Designing a minibinder against a cyclic nucleotide-binding domain protein

The target is a protein containing a cyclic nucleotide-binding domain, from Levilinea saccharolytica.

Target sequence: MIKMVEMLRQGIAQLPFFRDLTGDQLARIQPLLTEERFHAGQVVFDQGHAASRLYILVEGQVVIRYKPYDGPPLDVTHVPPGGVFGWSAALQRQNYTSAAVAETDSTAYCLSTDALQSLCCQDPQAGAVLLEHLATVIAERLRATHAQILGLLTQGLDANGDCGKGETP

Starting binder: NKELKKYLIFLLKNFSEEAADLKQIKKLMKAIGGKDSPTMKKLEKIIKEFKDDVKEFKEEVKELLDEMDDDFEEIKELLDDIENQ

Predicted complex (target, then binder):
């Protein structure tokens, strides 16, 4: 049991979301974390539901899905270990804008909206670091979506163009 | 092309909501008192680079849409909204 506590402390410091925090800041954050386990196929949160928790994936795989009004769900991105999802809860938004589903048996650390607000009040510098890390995560996700959209448009042009012809925008 | 338009519109709407999240992050960081902090400077750089990327992305998408000779007005509006956040 002592080895497990020490391993968990080392695990949080190794996660990209918690890098560049001081030992005092990590000590304030660690009691705010809860650990949740999800079975493969389990819905972690649904699109449109109350945004109450930010998640940091420790083990397993999670997919982010967007359900359009009149179409099937779309897999937007896949979250590997170390990845962050559910950040609507960190941004004072009312609802999740996507769904998160465990693709495999998964373990995540969770921070509630209340815990995030408490942290920002008690340690504004730690709060600012986490917000900057969220910005990095979001910017990387947006670049991936940008590439996905260009790929789809290029495929549409190939379908309408001449067969065997090279593609150019 | 109706199915492609619907799919692109959905991806861009999700993209637009997440792009607005960067603006919300800046608002929250200012509220906790970090206007001249190293973290605020890093955030402003991330936002500037993102805005530059969106401008380039918008031009690339417009070129592709013009080649398709089809009505993608809603997509063009979404791109403008994303750039202006």
């Amino acid at each position: 049991m002592i080895k497990m506590v020490e391993m968990l402390r080392q695990g949080i410091a190794q996660l990209p979301f918690f890098r560049d925090l001081t030992g005092d800041q990590l000590a304030r954050i660690q009691p705010l974390l809860t650990e949740e386990r999800f079975h493969a196929g389990q819905v972690v949160f649904d699109q449109g539901h109350a945004a109450s928790r930010l998640y940091i994936l420790v083990e397993g795989q999670v997919v982010i899905r967007y359900k359009p009004y009149d179409g099937p769900p779309l897999d937007v991105t896949h979250v590997p270990p170390g990845g962050v999802f559910g950040w609507s809860a960190a941004l004072q938004r009312q609802n999740y804008t996507s769904a998160a589903v465990a693709e495999t048996d998964s373990t995540a650390y969770c921070l509630s909206t209340d815990a995030l607000q408490s942290l920002c009040c008690q340690d504004p510098q730690a709060g600012a670091v986490l917000l900057e890390h969220l910005a990095t995560v979001i910017a990387e996700r947006l670049r991936a979506t940008h590439a996905q959209i260009l790929g789809l448009l290029t495929q549409g042009l190939d379908a309408n163009g001449d067969c065997g012809k090279g593609e150019t925008p | 092309n109706k199915e492609l338009k619907k799919y692109l519109i959905f991806l861009l709407k999700n993209f637009s909501e997440e792009a607005a999240d960067l603006k919300q992050i800046k608002k929250l960081m200012k509220a906790i008192g970090g206007k001249d902090s190293p973290t605020m400077k890093k955030l402003e750089k991330i936002i500037k680079e993102f805005k530059d990327d969106v401008k380039e992305f918008k031009e690339e998408v417009k070129e592709l849409l013009d080649e398709m000779d089809d009505d993608f007005e809603e997509i063009k509006e979404l791109l403008d909204d994303i750039e202006n956040q």

All structures here are computed, and every verdict on binding is a prediction drawn from a modelled interface, not a measurement.

1. What does K6M/E60R do to the starting design? The binder's Lys6 forms a salt bridge with target Asp70, while its Glu60 hydrogen-bonds to target His146 and rests against Leu150. Result: Predicted binding is about the same, so the starting sequence remains the working design. Met6 finds no lasting partner and Arg60 only grazes Leu150, which suggests that neither polar link is essential.

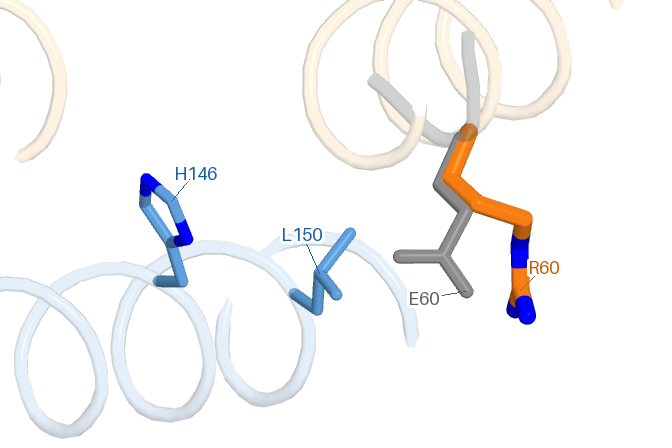
E60R near target His146 and Leu150, with the old side chain gray, the new one orange and target residues blue. Only one of the repeated predictions is pictured each time, with dashes for its possible hydrogen bonds; the text goes by what most predictions agree on, which may be fewer bonds.

2. What if E60R comes with a different partner, as E60R/V61I? Both positions lie in the binder's second helix, Glu60 against target His146 and Leu150, and Val61 against Leu153. Result: The pair is predicted to be harmless but no improvement, and is set aside. Arg60 lies against Leu150, and the longer Ile61 reaches both Leu150 and Leu153, apparently adding little.

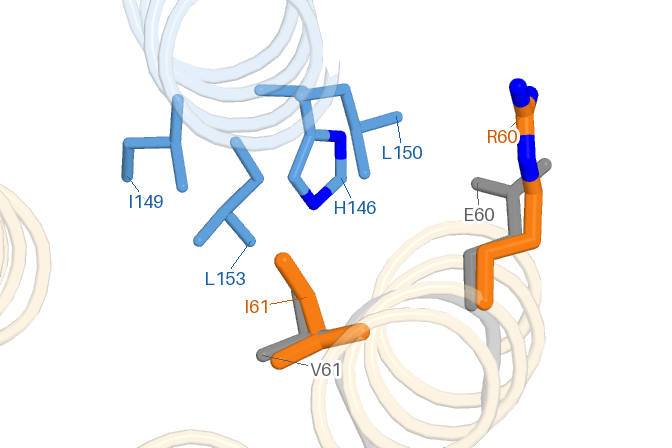
V61I and E60R beside target His146, Ile149, Leu150 and Leu153.

3. How does L22D/V61Y fare? Leu22, in the binder's first helix, packs against target Ala135 and Ile138, and Val61 meets Leu153. Result: Predicted binding is weaker, and the candidate is dropped. The binder shifts on the target, Asp22 holds no steady contact, and Tyr61 meets Leu157 instead of Leu153. A charge facing a nonpolar patch could be responsible, as could the bulky ring; this candidate cannot separate them.

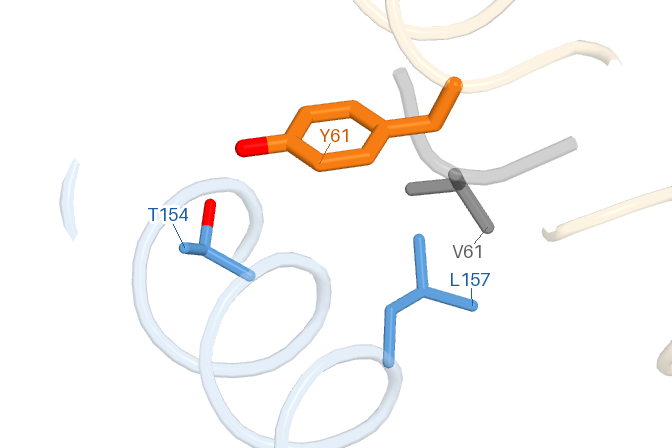
V61Y near target Thr154 and Leu157, with the old binder superimposed on the new pose.

4. And L22R on its own? It puts a long, positively charged side chain where the binder's leucine touches target Ala135 and Ile138. Result: This change is expected to hurt and is not kept. Like aspartate, arginine makes no lasting contact here. The likely cost is the loss of leucine's fit against a surface that offers a charge little in return.

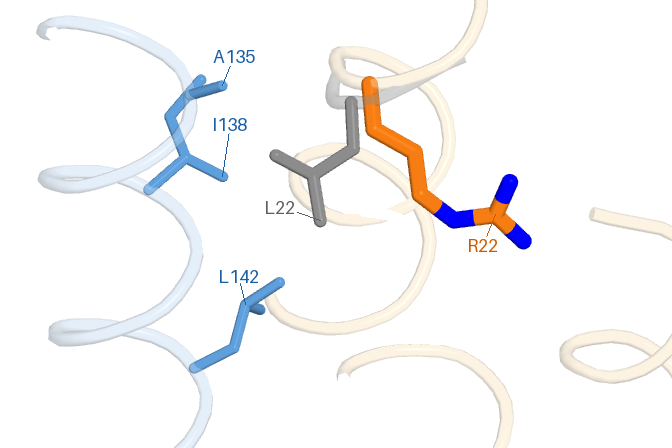
L22R facing target Ala135, Ile138 and Leu142.

5. What happens with F10I? The ring of Phe10, in the binder's first helix, lies against target Tyr66 and Pro68. Result: Predicted binding is stronger, and this candidate becomes the working design. Ile10 keeps Pro68 and touches Pro72 and Leu74 in place of Tyr66. Nearby, binder Leu11 reaches target Val76, and binder Lys13 forms a salt bridge with Asp70. Removing the bulky ring may let this stretch of helix settle better against the target's strands and loop.

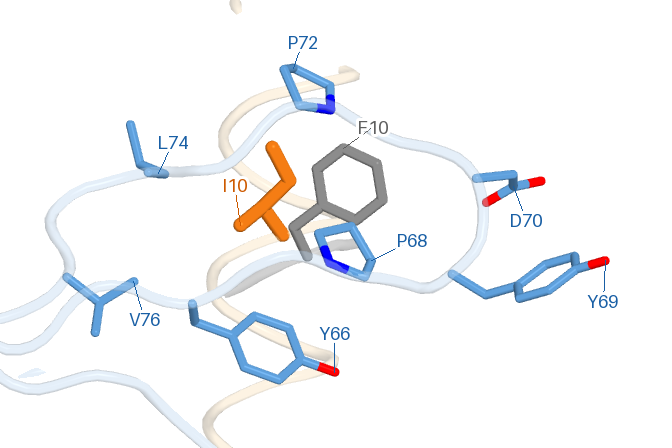
F10I among target Tyr66, Pro68, Asp70, Pro72, Leu74 and Val76.

6. Next door, what does L11N do? In the working design, Leu11 sits among target Leu74, Val76, Gln148 and Ile149, spanning strand and helix. Result: The change is predicted to be harmful, so Leu11 stays. Asn11 touches only Thr145 and Ile149, and the salt bridge from binder Lys13 to Asp70 disappears. A small polar amide is probably a poor filler for this largely hydrophobic space.

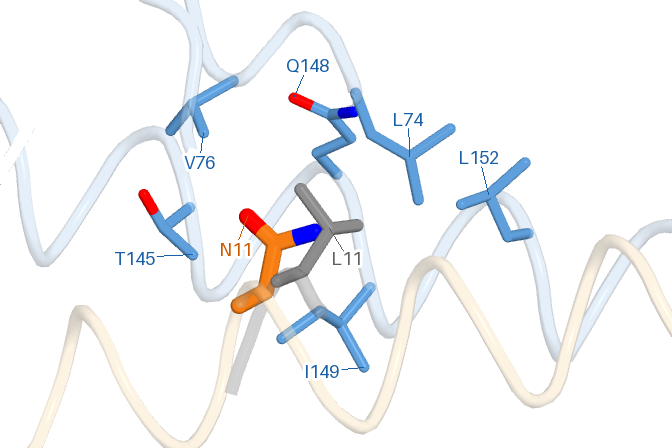
L11N near target Leu74, Val76, Thr145, Gln148 and Ile149.

7. How does the target respond to E18M/V54T? The binder's Glu18 packs against target Trp87 and forms a salt bridge with Arg141, while Val54 just brushes His146. Result: The pair is expected to help, and it joins F10I in the working design. Met18 lies against Trp87, Arg141 and Leu142, and Thr54 still only brushes His146. Binder Asp21 now also packs against Trp87, and Glu49 pairs with Arg143, although Ile10 loses Pro72 and Leu11 loses Leu74. A flexible nonpolar chain may suit this site better than a charge, but neither change is tested alone, so the credit is uncertain.

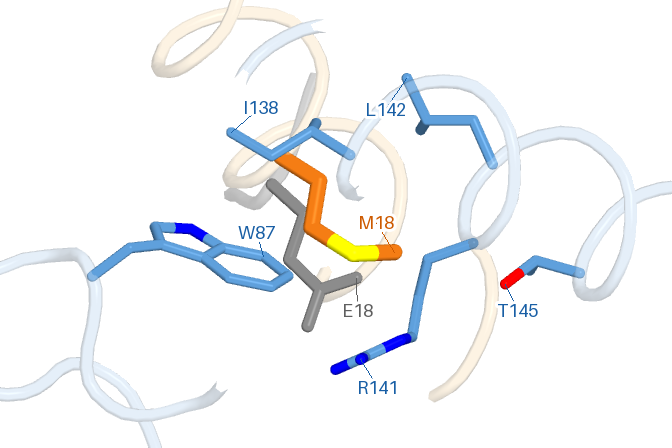
E18M among target Trp87, Ile138, Arg141, Leu142 and Thr145.

8. What comes of M68L? Met68, in a loop after the binder's second helix, touches target Leu157. Result: Predicted binding holds steady, and the working design keeps methionine. Leu68 touches Gly156 as well as Leu157, while the distant salt bridge from binder Glu49 to Arg143 lapses. Either hydrophobic side chain seems adequate at this edge.

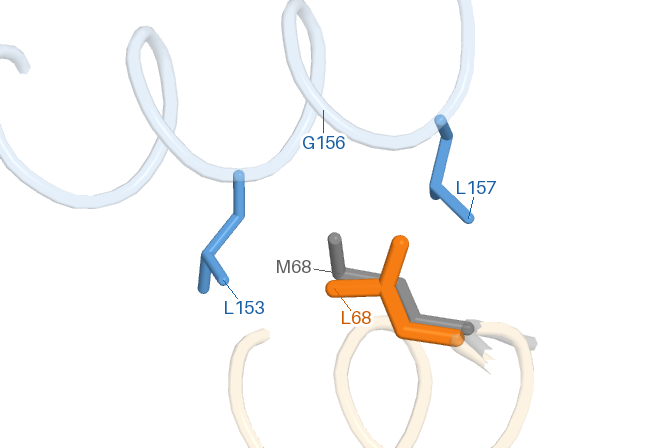
M68L beside target Leu153, Gly156 and Leu157.

9. What about T39S/E67M, at opposite ends of the binder's second helix? Thr39 rests on target Ala128 and Val129, and Glu67 on Leu157. Result: The candidate is expected neither to help nor to hurt, and is not adopted. Ser39 keeps Ala128 but trades Val129 for a hydrogen bond to Glu132, which also gains a salt bridge from binder Lys42. Met67 still meets Leu157. The new polar links may merely offset lost packing.

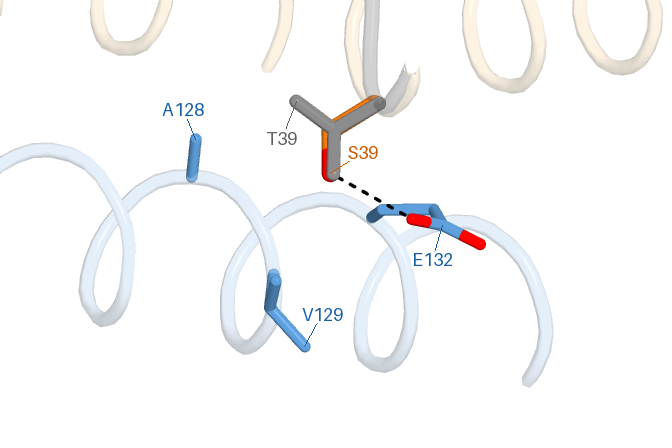
T39S near target Ala128, Val129 and Glu132.

10. What is the effect of L12A? The binder's Leu12 packs against target Ile149, and alanine cuts its side chain back to a methyl group. Result: Weaker binding is predicted, so Leu12 is retained. Ala12 scarcely reaches Ile149, and contacts gained elsewhere, such as binder Leu22 with target Leu142, do not make up for it. Leucine's length is probably needed to close the hydrophobic packing around Ile149.

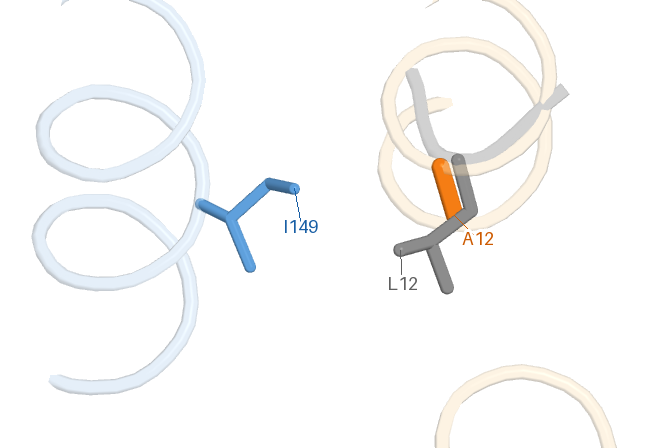
L12A opposite target Ile149.

11. How does the same trimming play out in I10A? The binder's Ile10 now touches target Tyr66, Pro68 and Leu74. Result: This change is predicted to be harmless, though with no gain the working design keeps Ile10. Ala10 only skims Tyr66 and Leu74, while binder Tyr7 gains a hydrogen bond to the backbone of target Asp75. The earlier benefit of F10I may thus owe more to removing the ring than to isoleucine's own contacts.

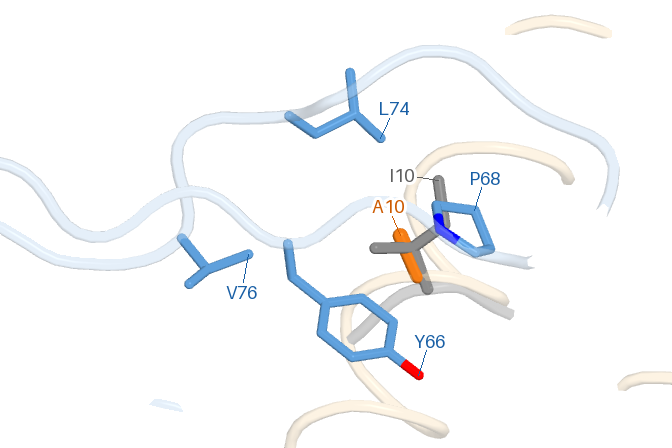
I10A near target Tyr66, Pro68, Leu74 and Val76.

12. What follows from L11Y/F50M, which adds one ring and removes another? The binder's Leu11 contacts target Val76, Gln148 and Ile149, and Phe50 contacts Leu142. Result: Predicted binding is essentially unchanged, and so is the working design. Tyr11 keeps leucine's partners and adds Leu74, Thr145 and Leu152, while Met50 spreads over Ala139, Leu142 and Arg143. Position 11 appears to have room for a large side chain, but the contacts do not explain why broader packing brings no gain.

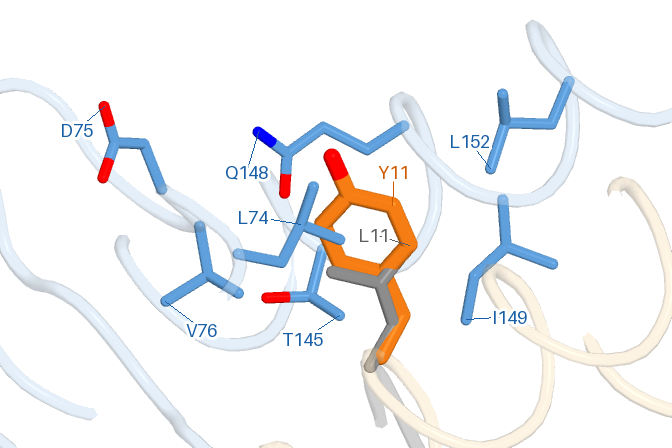
L11Y among target Leu74, Val76, Thr145, Gln148, Ile149 and Leu152.

13. Where does L22V/F57Y lead? The binder's Leu22 touches target Ala135 in the working design, and Phe57 lies across His146, Ile149 and Leu150. Result: Together they are expected to hurt, and neither is carried forward. Val22 touches Ile138 instead of Ala135, and Tyr57 loses Leu150. Valine may be too short, or tyrosine's hydroxyl may fit poorly on a mostly nonpolar patch; the blame cannot be assigned to one.

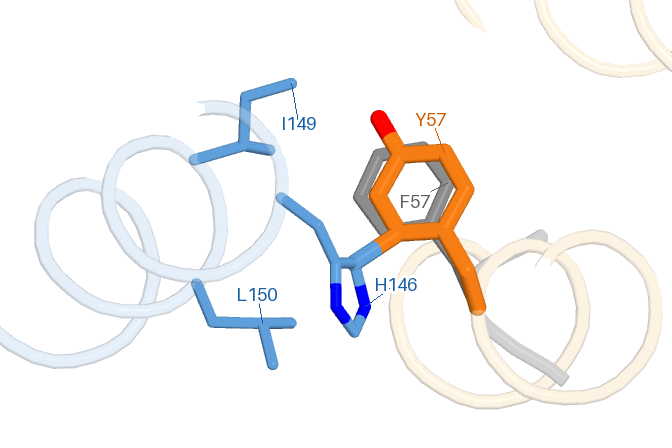
F57Y against target His146, Ile149 and Leu150.

14. What does E67M do without T39S? The binder's Glu67 rests against target Leu157. Result: No real difference in binding is predicted, and Glu67 stays. Met67 touches the same leucine, so this peripheral position seems indifferent to the choice between a charged and a nonpolar chain.

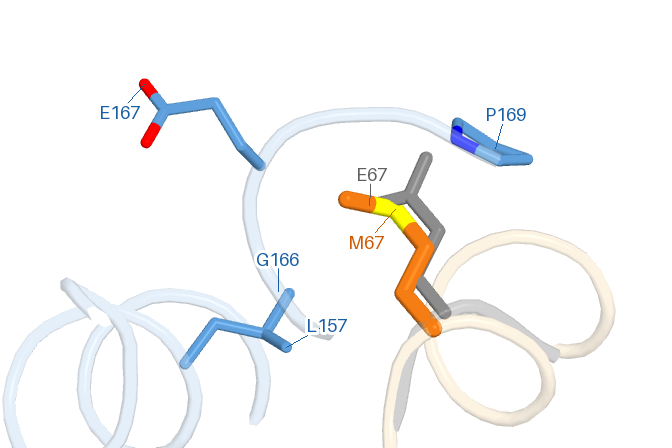
E67M near target Leu157, Gly166, Glu167 and Pro169.

15. How does L43S/L64M compare with the working design? In the binder's second helix, Leu43 hardly reaches target Glu132 and Ala135, while Leu64 packs against Leu153 and Leu157. Result: The pair is predicted to be harmless, without earning a place. Ser43 contacts Glu132, and Met64 adds Thr154 to leucine's partners. Methionine probably preserves the hydrophobic cover, and position 43 has little target contact to lose.

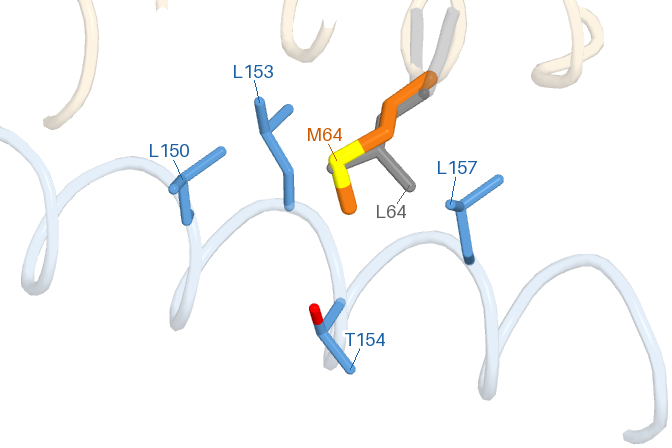
L64M beside target Leu150, Leu153, Thr154 and Leu157.

The best design overall is candidate 7, which carries F10I/E18M/V54T. Its modelled interface is confident, and its predicted binding is stronger than that of the starting design.

Final binder: NKELKKYLIILLKNFSEMAADLKQIKKLMKAIGGKDSPTMKKLEKIIKEFKDDTKEFKEEVKELLDEMDDDFEEIKELLDDIENQ

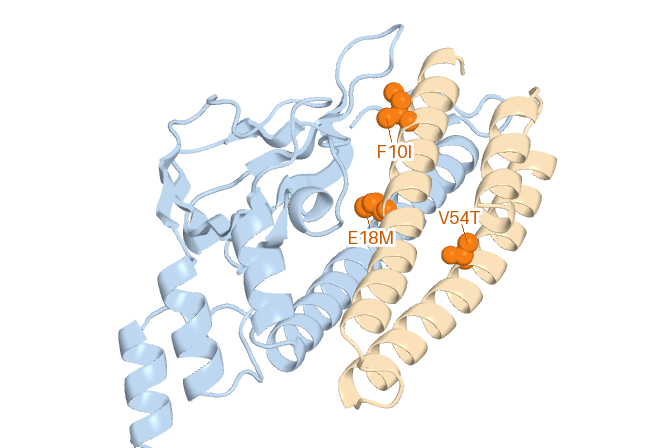
The final complex, with the target pale blue, the binder pale orange and side chains that differ from the start shown as orange spheres.

What, then, does this target want? The predictions favor two binder helices that lay hydrophobic side chains along the target's helical surface from Ala128 to Leu157. The clearest preferences are for leucine at binder position 12 against Ile149, leucine at 22 against Ala135, and a sizeable, mostly nonpolar residue at 11 between Val76 and Ile149. Position 10 does better with isoleucine than phenylalanine and also tolerates alanine. Methionine at 18, against target Trp87, Arg141 and Leu142, is favored in combination with Thr54.

Binder Phe15, Ile25, Leu28, Met29 and Ile46 also pack into the modelled interface, and Asp21 and Asp53 pair with target Arg93 and Arg143, but none of these is varied. Binder positions 6, 39, 43, 60, 64, 67 and 68 accept the replacements tried without a predicted gain.

The predictions argue against a charge at 22, a small polar residue at 11 and trimming at 12. Valine at 22 and tyrosine at 57 or 61 are suspect, though each appears only alongside another change. Extra contacts alone do not ensure stronger predicted binding; what seems to count is a side chain whose size and polarity match the patch it faces.